Student: The target is a Blastopirellula protein segment annotated as leucine-rich repeats (2 copies): MPDADPTELIDTLRQLGAKLRLRKSGRLHTVDFSPCGAAITEEHLALLDAAQKLEELDLSGTSVTDVGVERLVAYKGLKLLTLTGSQVSADGVKLLRKRMIGCRIVFLETR

The starting binder is an antibody Fv: VH: QVQLVQSGAEVKKPGASVKVSCKAFGYFFNIEDMHWVRQAPGQGLEWVGWIFPGVGKTNYAQKFQGRVTMTRDTSISTAYMELSRLRSDDTAVYYCARKENHKRALDIWGQGTMVTVSS VL: DIQMTQSPSSVSASVGDRVTIACRASESISKFVNWYQQRPGKAPQLLIYAASTLESGVPSRFSGSGSGTDFTLTINSLQPEDFATYYCQQYYGYTGTFGGGTKLEIK

Folding the sequences together gives this model.
């Protein structure tokens, strides 16, 4: 029997300004931090440890760095990860692509 | 305006525990990390750890792992730091400080709580 | 943990002087360095974040620079209220460790 993700997590993500897509079960499918921008750091990635079936994560324009790479590789169910304009380096992205074989990683080097 | 108000000074014996409170005013407590920083008399600043109040997630400096517990009560916008198995070198002023997300910096500090550990 | 080495540990200066304080990180931390001022008996106050951005209300005689491992705080035309202790802090990733501090004393 699938349990919903914690109400406290969902509410906190909304208070941060993230756009969310929930499954009918109440489990997160998508967390989009791009509206939050530079305010999002590795500490906020730690919140996602409570998400049971997260498939899509958008970190575009966030302050997440290579420090976040180890946490990101732990999200085994992730199928789409967007890092454009984050603080993850090209080397960090190469490591993520190597470790996260089932995940499409979007990283456009712009500035 | 935005401020952090801490509990009063404490005197403890070695081996005891202390729990310091920090009440937040004037901002959205749940989404900004609360840090704890201490300063022994005549010494520099030492980072202890943080708690993210929205979900209670914590991160502690390695030196304090196993002795510090940070908690919060979101209904009264209050963070707590408990330090156990106190030693004389834990004598310090303990500050809470808000990390403002965009700045990645501690922009608002509490007044400090003196904790004295003596025989 | 990332170590922050701050120098000098103290400096004596006169009103009107220019003072430079340095911090070195044990590994690259990009621009994630903050600077704080602490007056005796008071809590620290944020001066600069992201290496070079002044906090609101901080006088323009304060400036910060650096990236990677080497960072500086500069005070131009020192004023009486600037005699205090200054701390750098790295905030790269999950942790926020401080330098040892620099006490700025009146000559």
């Amino acid at each position: 029997m699938p349990d919903a993700d914690p109400t406290e997590l969902i509410d906190t993500l909304r208070q941060l300004g993230a756009k969310l897509r929930l499954r009918k079960s109440g489990r997160l499918h998508t967390v989009d931090f791009s509206p939050c921008g530079a305010a999002i750091t590795e500490e906020h990635l730690a919140l996602l440890d409570a998400a049971q079936k997260l498939e899509e994560l958008d970190l575009s324009g966030t302050s997440v760095t290579d420090v976040g790479v180890e946490r990101l590789v732990a999200y085994k169910g992730l199928k789409l990860l967007t890092l454009t304009g984050s603080q993850v380096s090209a080397d960090g992205v190469k490591l993520l692509r190597k470790r996260m074989i089932g995940c499409r990683i979007v990283f456009l080097e712009t500035r | 305006q935005v401020q952090l108000v801490q509990s009063g000074a404490e005197v403890k014996k070695p081996g005891a525990s202390v729990k310091v409170s920090c009440k937040a005013f004037g901002y959205f407590f749940n989404i900004e990390d609360m840090h704890w920083v201490r300063q022994a008399p005549g010494q520099g600043l030492e980072w202890v750890g943080w708690i993210f109040p929205g979900v209670g997630k914590t991160n502690y400096a390695q030196k304090f792992q196993g002795r510090v517990t940070m908690t919060r009560d979101t209904s009264i916008s209050t963070a707590y730091m408990e330090l156990s198995r106190l030693r004389s070198d834990d004598t310090a002023v303990y500050y809470c400080a808000r990390k403002e997300n965009h700045k990645r910096a501690l922009d608002i500090w509490g007044q400090g709580t003196m904790v004295t550990v003596s025989s | 943990d990332i170590q922050m080495t701050q120098s000098p540990s103290s400096v004596s200066a006169s009103v009107g002087d220019r003072v430079t304080i340095a911090c070195r990180a044990s590994e690259s931390i990009s621009k994630f360095v903050n600077w704080y001022q602490q007056r005796p008996g008071k809590a620290p106050q944020l001066l600069i974040y992201a290496a070079s951005t002044l906090e609101s209300g901080v006088p323009s005689r304060f400036s910060g620079s650096g990236s990677g491992t080497d960072f500086t705080l500069t005070i131009n035309s020192l004023q009486p209220e600037d005699f205090a202790t200054y701390y750098c802090q790295q905030y790269y990733g999950y942790t926020g460790t401080f330098g040892g501090g620099t006490k700025l004393e009146i000559k």

How does it sit?

Tutor: All structures and binding effects here are computed predictions, not experimental findings. H: and L: mark the binder's heavy and light chains, each numbered sequentially, and unprefixed residues belong to the target.

The Fv covers a largely helical, acidic surface. CDR-H1 and CDR-H2 lie against Thr12, Gln15, Leu16 and Leu47, while the light chain reaches Thr65 and Val67. Between them, Glu43 is surrounded by H:Asp33, H:Trp50, H:Lys99 and L:Tyr91, and Glu42 pairs with H:Arg104.

Student: What does the substitution L:p.Tyr94Gln do?

Tutor: Predicted binding is far weaker. In CDR-L3, L:Tyr94 rests against Glu42, Glu43 and Val67 and hydrogen-bonds to Arg71. Glutamine yields no reliable model of the complex, so the missing ring is only a plausible cause.

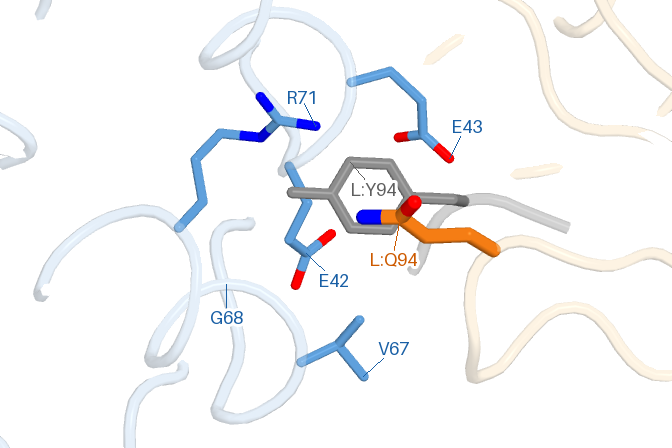
L:p.Tyr94Gln beside Glu42, Glu43, Val67 and Arg71, with the old side chain gray, the new one orange and target residues blue. Dashes in these pictures mark polar contacts in a single prediction; a bond that most other predictions lack is treated as absent in the text.

Student: And L:p.Tyr94Trp?

Tutor: This also gives far weaker predicted binding, with no dependable placement of the Fv. Tryptophan is bulkier and lacks tyrosine's hydroxyl. An aromatic ring alone is apparently insufficient in this background.

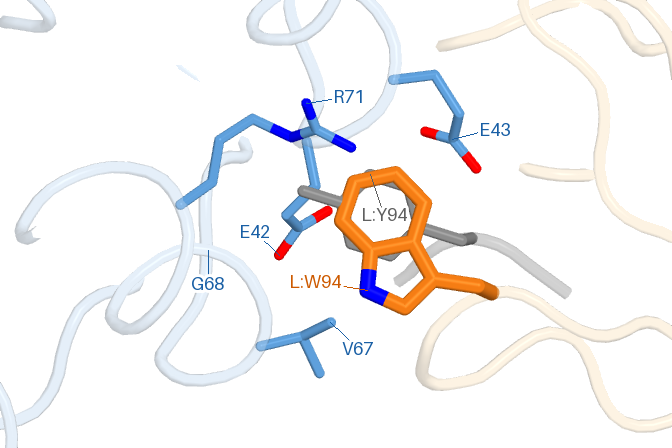
L:p.Tyr94Trp beside Glu42, Glu43, Val67 and Arg71.

Student: What about H:p.Phe28Asn?

Tutor: Predicted binding is stronger, and this becomes the baseline on which further steps build. In CDR-H1, phenylalanine leans on Gln15, whereas asparagine hydrogen-bonds to it, probably a better match for that polar amide. Elsewhere, H:Asn101 gains contact with His44 and L:Tyr94 loses contact with Glu43.

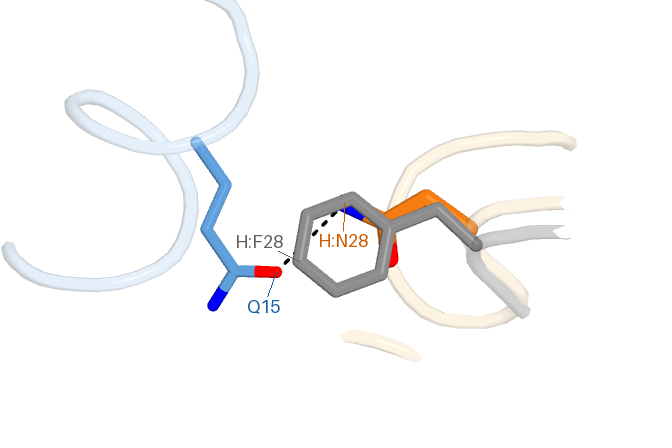
H:p.Phe28Asn next to Gln15.

Student: How does L:p.Tyr94Gln fare on this baseline?

Tutor: It makes predicted binding weaker. Glutamine still touches Glu42 but gives up the Val67 packing and the Arg71 hydrogen bond, suggesting that a broad ring spans this patch better. Tyrosine stays.

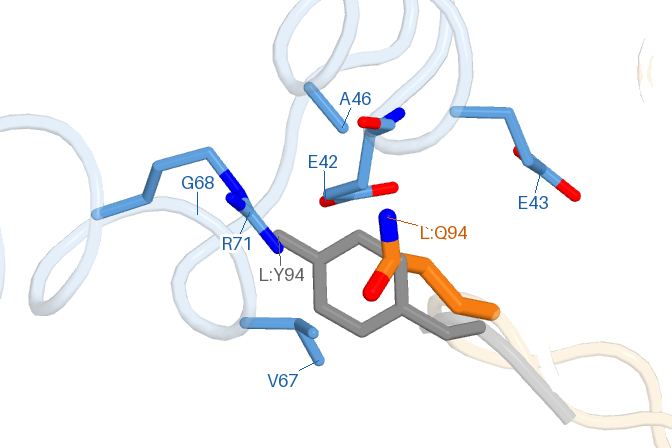
L:p.Tyr94Gln with Glu42, Val67 and Arg71.

Student: What happens with H:p.Asn30Thr + H:p.Asp33Phe + H:p.Arg104Pro?

Tutor: Predicted binding is about the same, so the baseline holds. H:Thr30 preserves a hydrogen bond to Gln15, and H:Phe33 lies against Glu43 and His44, removing a negative charge near the glutamate. H:Pro104 abandons arginine's contacts with Thr41, Glu42 and Ser63. Gains and losses may cancel, but this step cannot separate them.

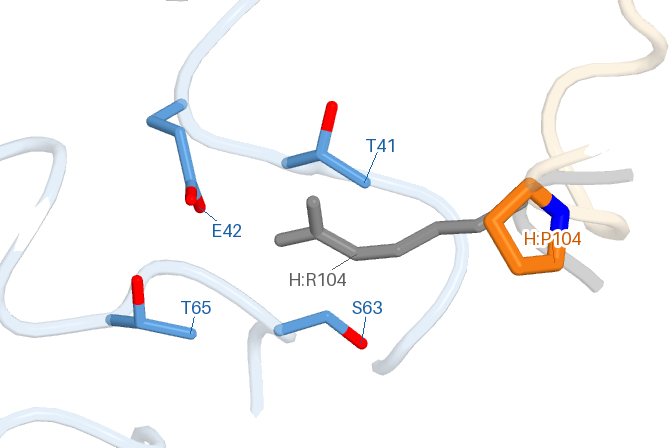
H:p.Arg104Pro near Thr41, Glu42 and Ser63.

Student: And H:p.Asn30Asp + H:p.Phe52Tyr + H:p.Val55Ile?

Tutor: Together they leave predicted binding far weaker. In the baseline, H:Asn30 bonds to Gln15, H:Phe52 nestles among Thr12, His44 and Leu47, and H:Val55 meets Glu8 and Thr12. Added negative charge or crowding in CDR-H2 could be responsible, but there is no trustworthy structure to inspect.

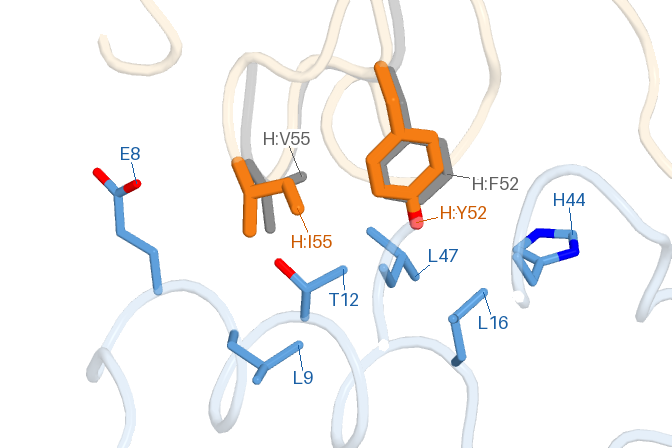
H:p.Phe52Tyr + H:p.Val55Ile among Glu8, Thr12, His44 and Leu47.

Student: What does H:p.Arg104Pro do alone?

Tutor: Predicted binding is far weaker, and the complex cannot be modelled confidently. This CDR-H3 arginine lies along Thr41, forms a salt bridge with Glu42 and hydrogen-bonds to the Ser63 backbone. Proline lacks both its reach and its charge, and may also distort the loop.

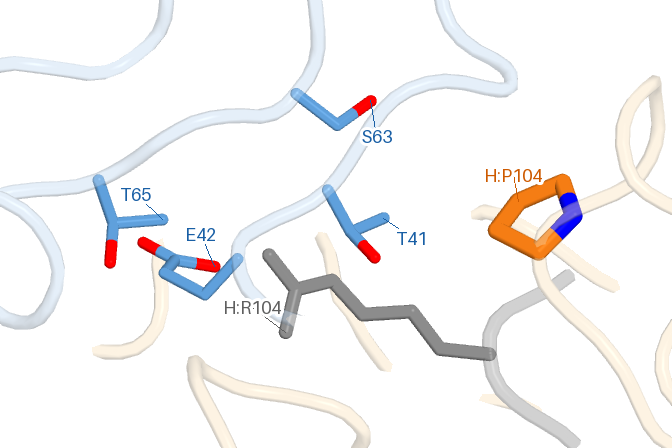
H:p.Arg104Pro with Thr41, Glu42, Ser63 and Thr65.

Student: And H:p.Asp33Phe alone?

Tutor: Predicted binding becomes far stronger, making this the baseline. Aspartate holds a negative charge close to Glu43, while phenylalanine offers a neutral face to both Glu43 and His44. Less repulsion and broader packing probably outweigh losses elsewhere, including the bond from H:Lys99 to Thr41. This gain may have masked proline's cost in the earlier combination.

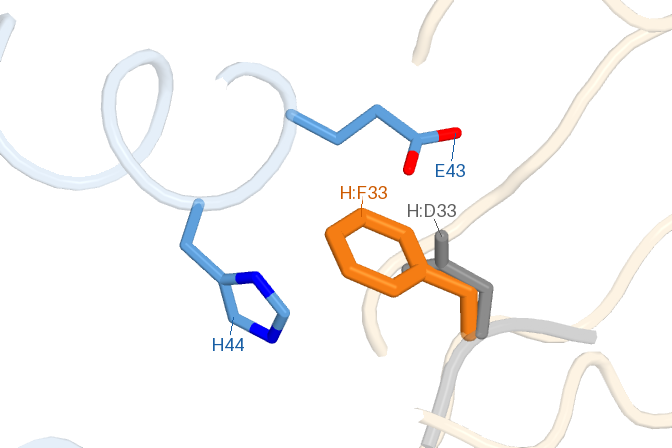
H:p.Asp33Phe beside Glu43 and His44.

Student: What comes of H:p.Asn30Thr + H:p.Asn101Pro + H:p.Arg104Pro?

Tutor: The result is far weaker predicted binding. H:Thr30 gains a hydrogen bond to Gln15, but H:Pro101 only grazes Ala39, where asparagine meets both Ala39 and His44. The H:Arg104 contacts vanish, as does the salt bridge from H:Lys99 to Glu43. Losing arginine likely contributes, given its effect alone.

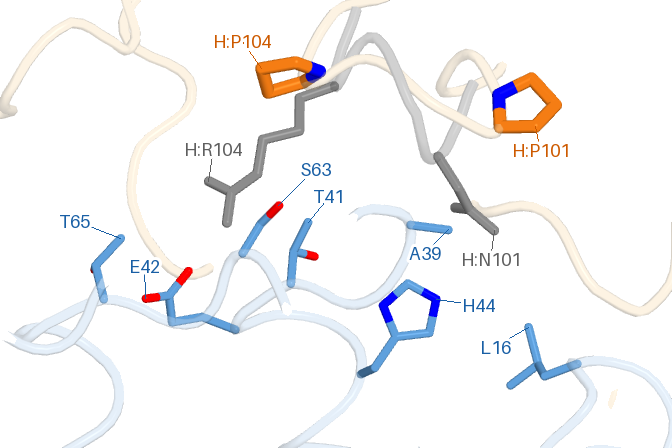
H:p.Asn101Pro + H:p.Arg104Pro near Ala39, Thr41, Glu42 and His44.

Student: How about H:p.Arg104Tyr?

Tutor: Predicted binding is weaker, so arginine stays. Tyrosine keeps the Thr41 packing and hydrogen-bonds to Ser63 and the Ala38 backbone, but cannot form the Glu42 salt bridge. Positive charge seems to matter here.

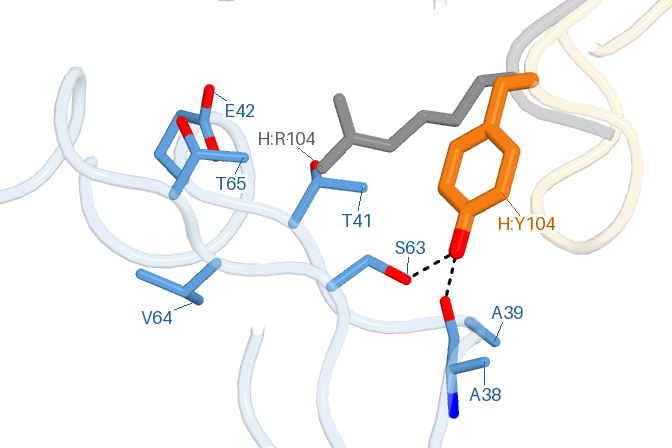
H:p.Arg104Tyr among Ala38, Thr41, Glu42 and Ser63.

Student: What does L:p.Gly93Asn change?

Tutor: Predicted binding hardly moves, and glycine is retained. Glycine only brushes Glu42, Glu43 and Val67, and asparagine merely skims Val67. Neighbouring L:Tyr94 trades its hydrogen bond to Arg71 for one to the Val67 backbone, perhaps an even exchange.

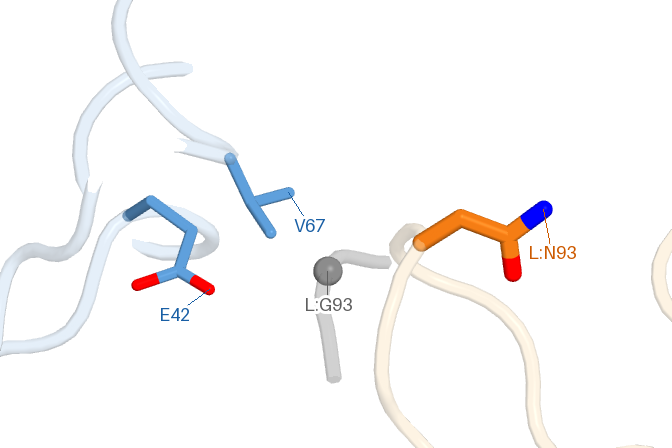
L:p.Gly93Asn near Glu42 and Val67.

Student: And H:p.Asn101Pro + L:p.Tyr94Trp + L:p.Gly96Arg?

Tutor: This step gives stronger predicted binding, and all three enter the baseline. L:Arg96 forms a salt bridge with Glu43, where glycine has no lasting contact. L:Trp94 lies against Glu42, Val67 and Arg71, without tyrosine's hydrogen bond or Glu43 contact. H:Pro101 keeps Ala39 but leaves His44, and H:Arg104 loses its bond to Ser63.

No single substitution can take the credit. Tryptophan fares badly in the starting design, so its effect may depend on its neighbours, or the other changes may offset it.

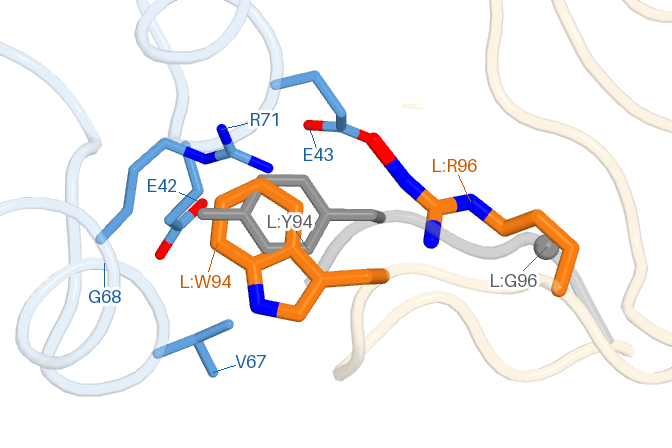
L:p.Tyr94Trp + L:p.Gly96Arg with Glu42, Glu43, Val67 and Arg71.

Student: What about H:p.Asn30Ser + H:p.Phe33Asn + L:p.Tyr92Arg?

Tutor: Predicted binding is far weaker. H:Ser30 remains at the margin near Thr12 and Gln15, and L:Arg92 touches Val67 as tyrosine does. H:Asn33 hydrogen-bonds to Glu43 but gives up the ring's packing against Glu43 and His44. Salt bridges from H:Arg72 to Glu8 and from H:Arg104 to Glu43 also disappear. The lost ring is a reasonable suspect, though it is not isolated here.

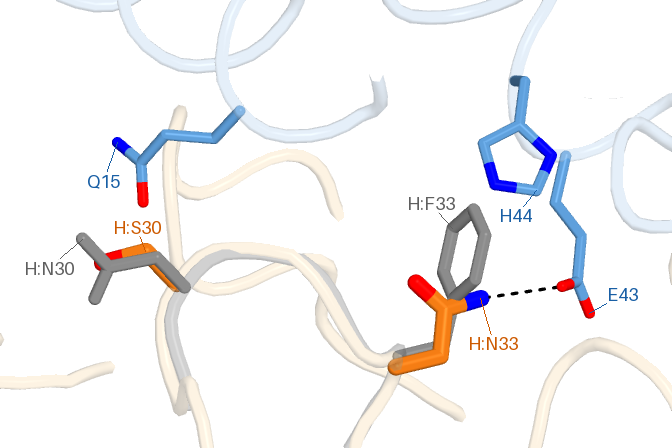
H:p.Asn30Ser + H:p.Phe33Asn beside Gln15, Glu43 and His44.

Student: How does H:p.Asn30Thr + H:p.His102Thr + H:p.Arg104Pro compare?

Tutor: It leaves predicted binding far weaker than the baseline's. H:Thr30 bonds to Gln15, but H:Thr102 scarcely reaches Ala38 and Ala39, which histidine covers. H:Pro104 forfeits salt bridges to Glu42 and Glu43. A hydrogen bond at the edge apparently cannot repay these CDR-H3 losses.

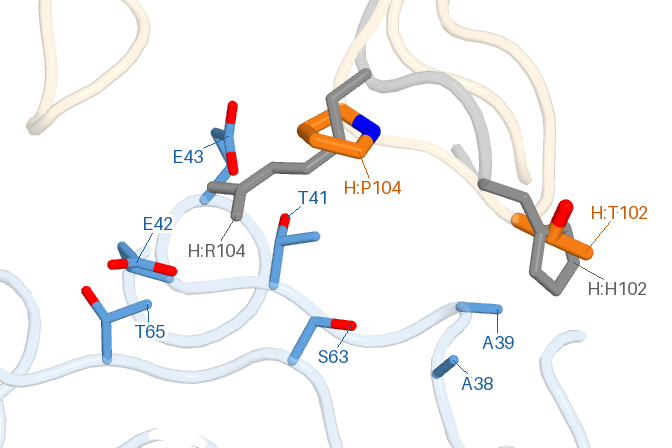
H:p.His102Thr + H:p.Arg104Pro near Ala38, Ala39, Glu42 and Glu43.

Student: What does H:p.Ile31Val do?

Tutor: Predicted binding is essentially unchanged, and isoleucine stays. Both branched side chains rest on Gln15 and Leu16, so isoleucine's extra carbon appears dispensable.

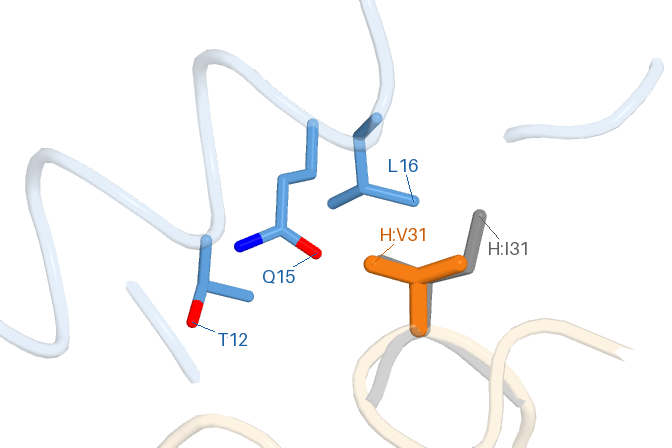
H:p.Ile31Val beside Thr12, Gln15 and Leu16.

Student: And L:p.Arg96Leu?

Tutor: Predicted binding stays about level, and the baseline keeps arginine. Leucine loses the Glu43 salt bridge and makes no persistent contact, so the contacts do not explain the tie. It does caution against crediting that bridge for the earlier gain.

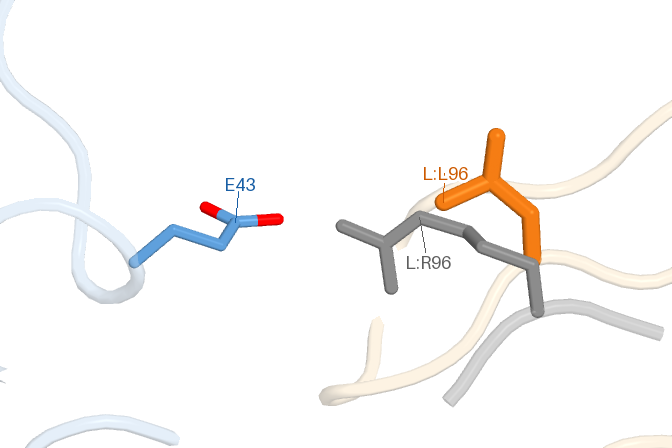
L:p.Arg96Leu near Glu43.

Student: Which design ranks best overall?

Tutor: The one carrying H:p.Phe28Asn + H:p.Asp33Phe + H:p.Asn101Pro + L:p.Tyr94Trp + L:p.Gly96Arg. Its predicted binding is far stronger than the starting design's, and its interface is modelled with confidence.

Its sequence is: VH: QVQLVQSGAEVKKPGASVKVSCKAFGYNFNIEFMHWVRQAPGQGLEWVGWIFPGVGKTNYAQKFQGRVTMTRDTSISTAYMELSRLRSDDTAVYYCARKEPHKRALDIWGQGTMVTVSS VL: DIQMTQSPSSVSASVGDRVTIACRASESISKFVNWYQQRPGKAPQLLIYAASTLESGVPSRFSGSGSGTDFTLTINSLQPEDFATYYCQQYYGWTRTFGGGTKLEIK

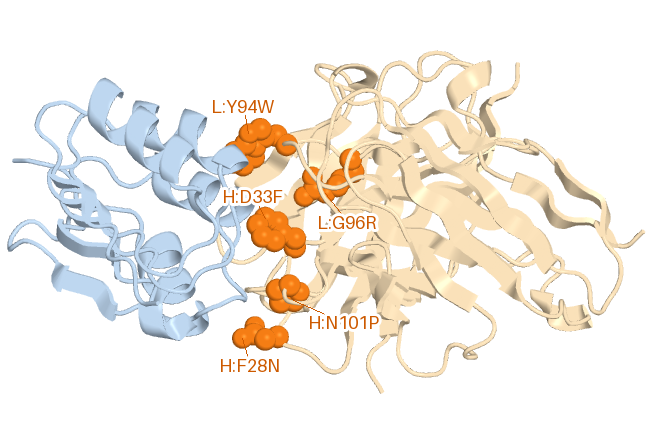
The whole final complex, with the target pale blue, the binder pale orange and side chains that differ from the start as orange spheres.

Student: So what does this target want from a binder?

Tutor: The predictions favor aromatic packing and well-placed positive charge around Glu42 and Glu43. The clearest preferences are H:Phe33 against Glu43 and His44, H:Arg104 reaching Glu42, and the small, polar H:Asn28 beside Gln15. The patch at Val67 and Arg71 seems to suit a ring, either L:Tyr94 or, alongside its accompanying substitutions, L:Trp94.

In the model, H:Trp50, H:Phe52 and H:Val55 supply further packing, while H:Lys57, H:Arg72 and H:Lys99 pair with Asp49, Glu8 and Glu43, respectively, though none is varied alone. H:Ile31, L:Gly93 and L:Arg96 tolerate valine, asparagine and leucine, in that order.

The predictions argue against placing an acid beside Glu43, replacing H:Arg104 with proline or tyrosine, and swapping L:Tyr94 for glutamine. They also suggest that a new hydrogen bond is a poor trade for the central ring or the salt bridge to Glu42.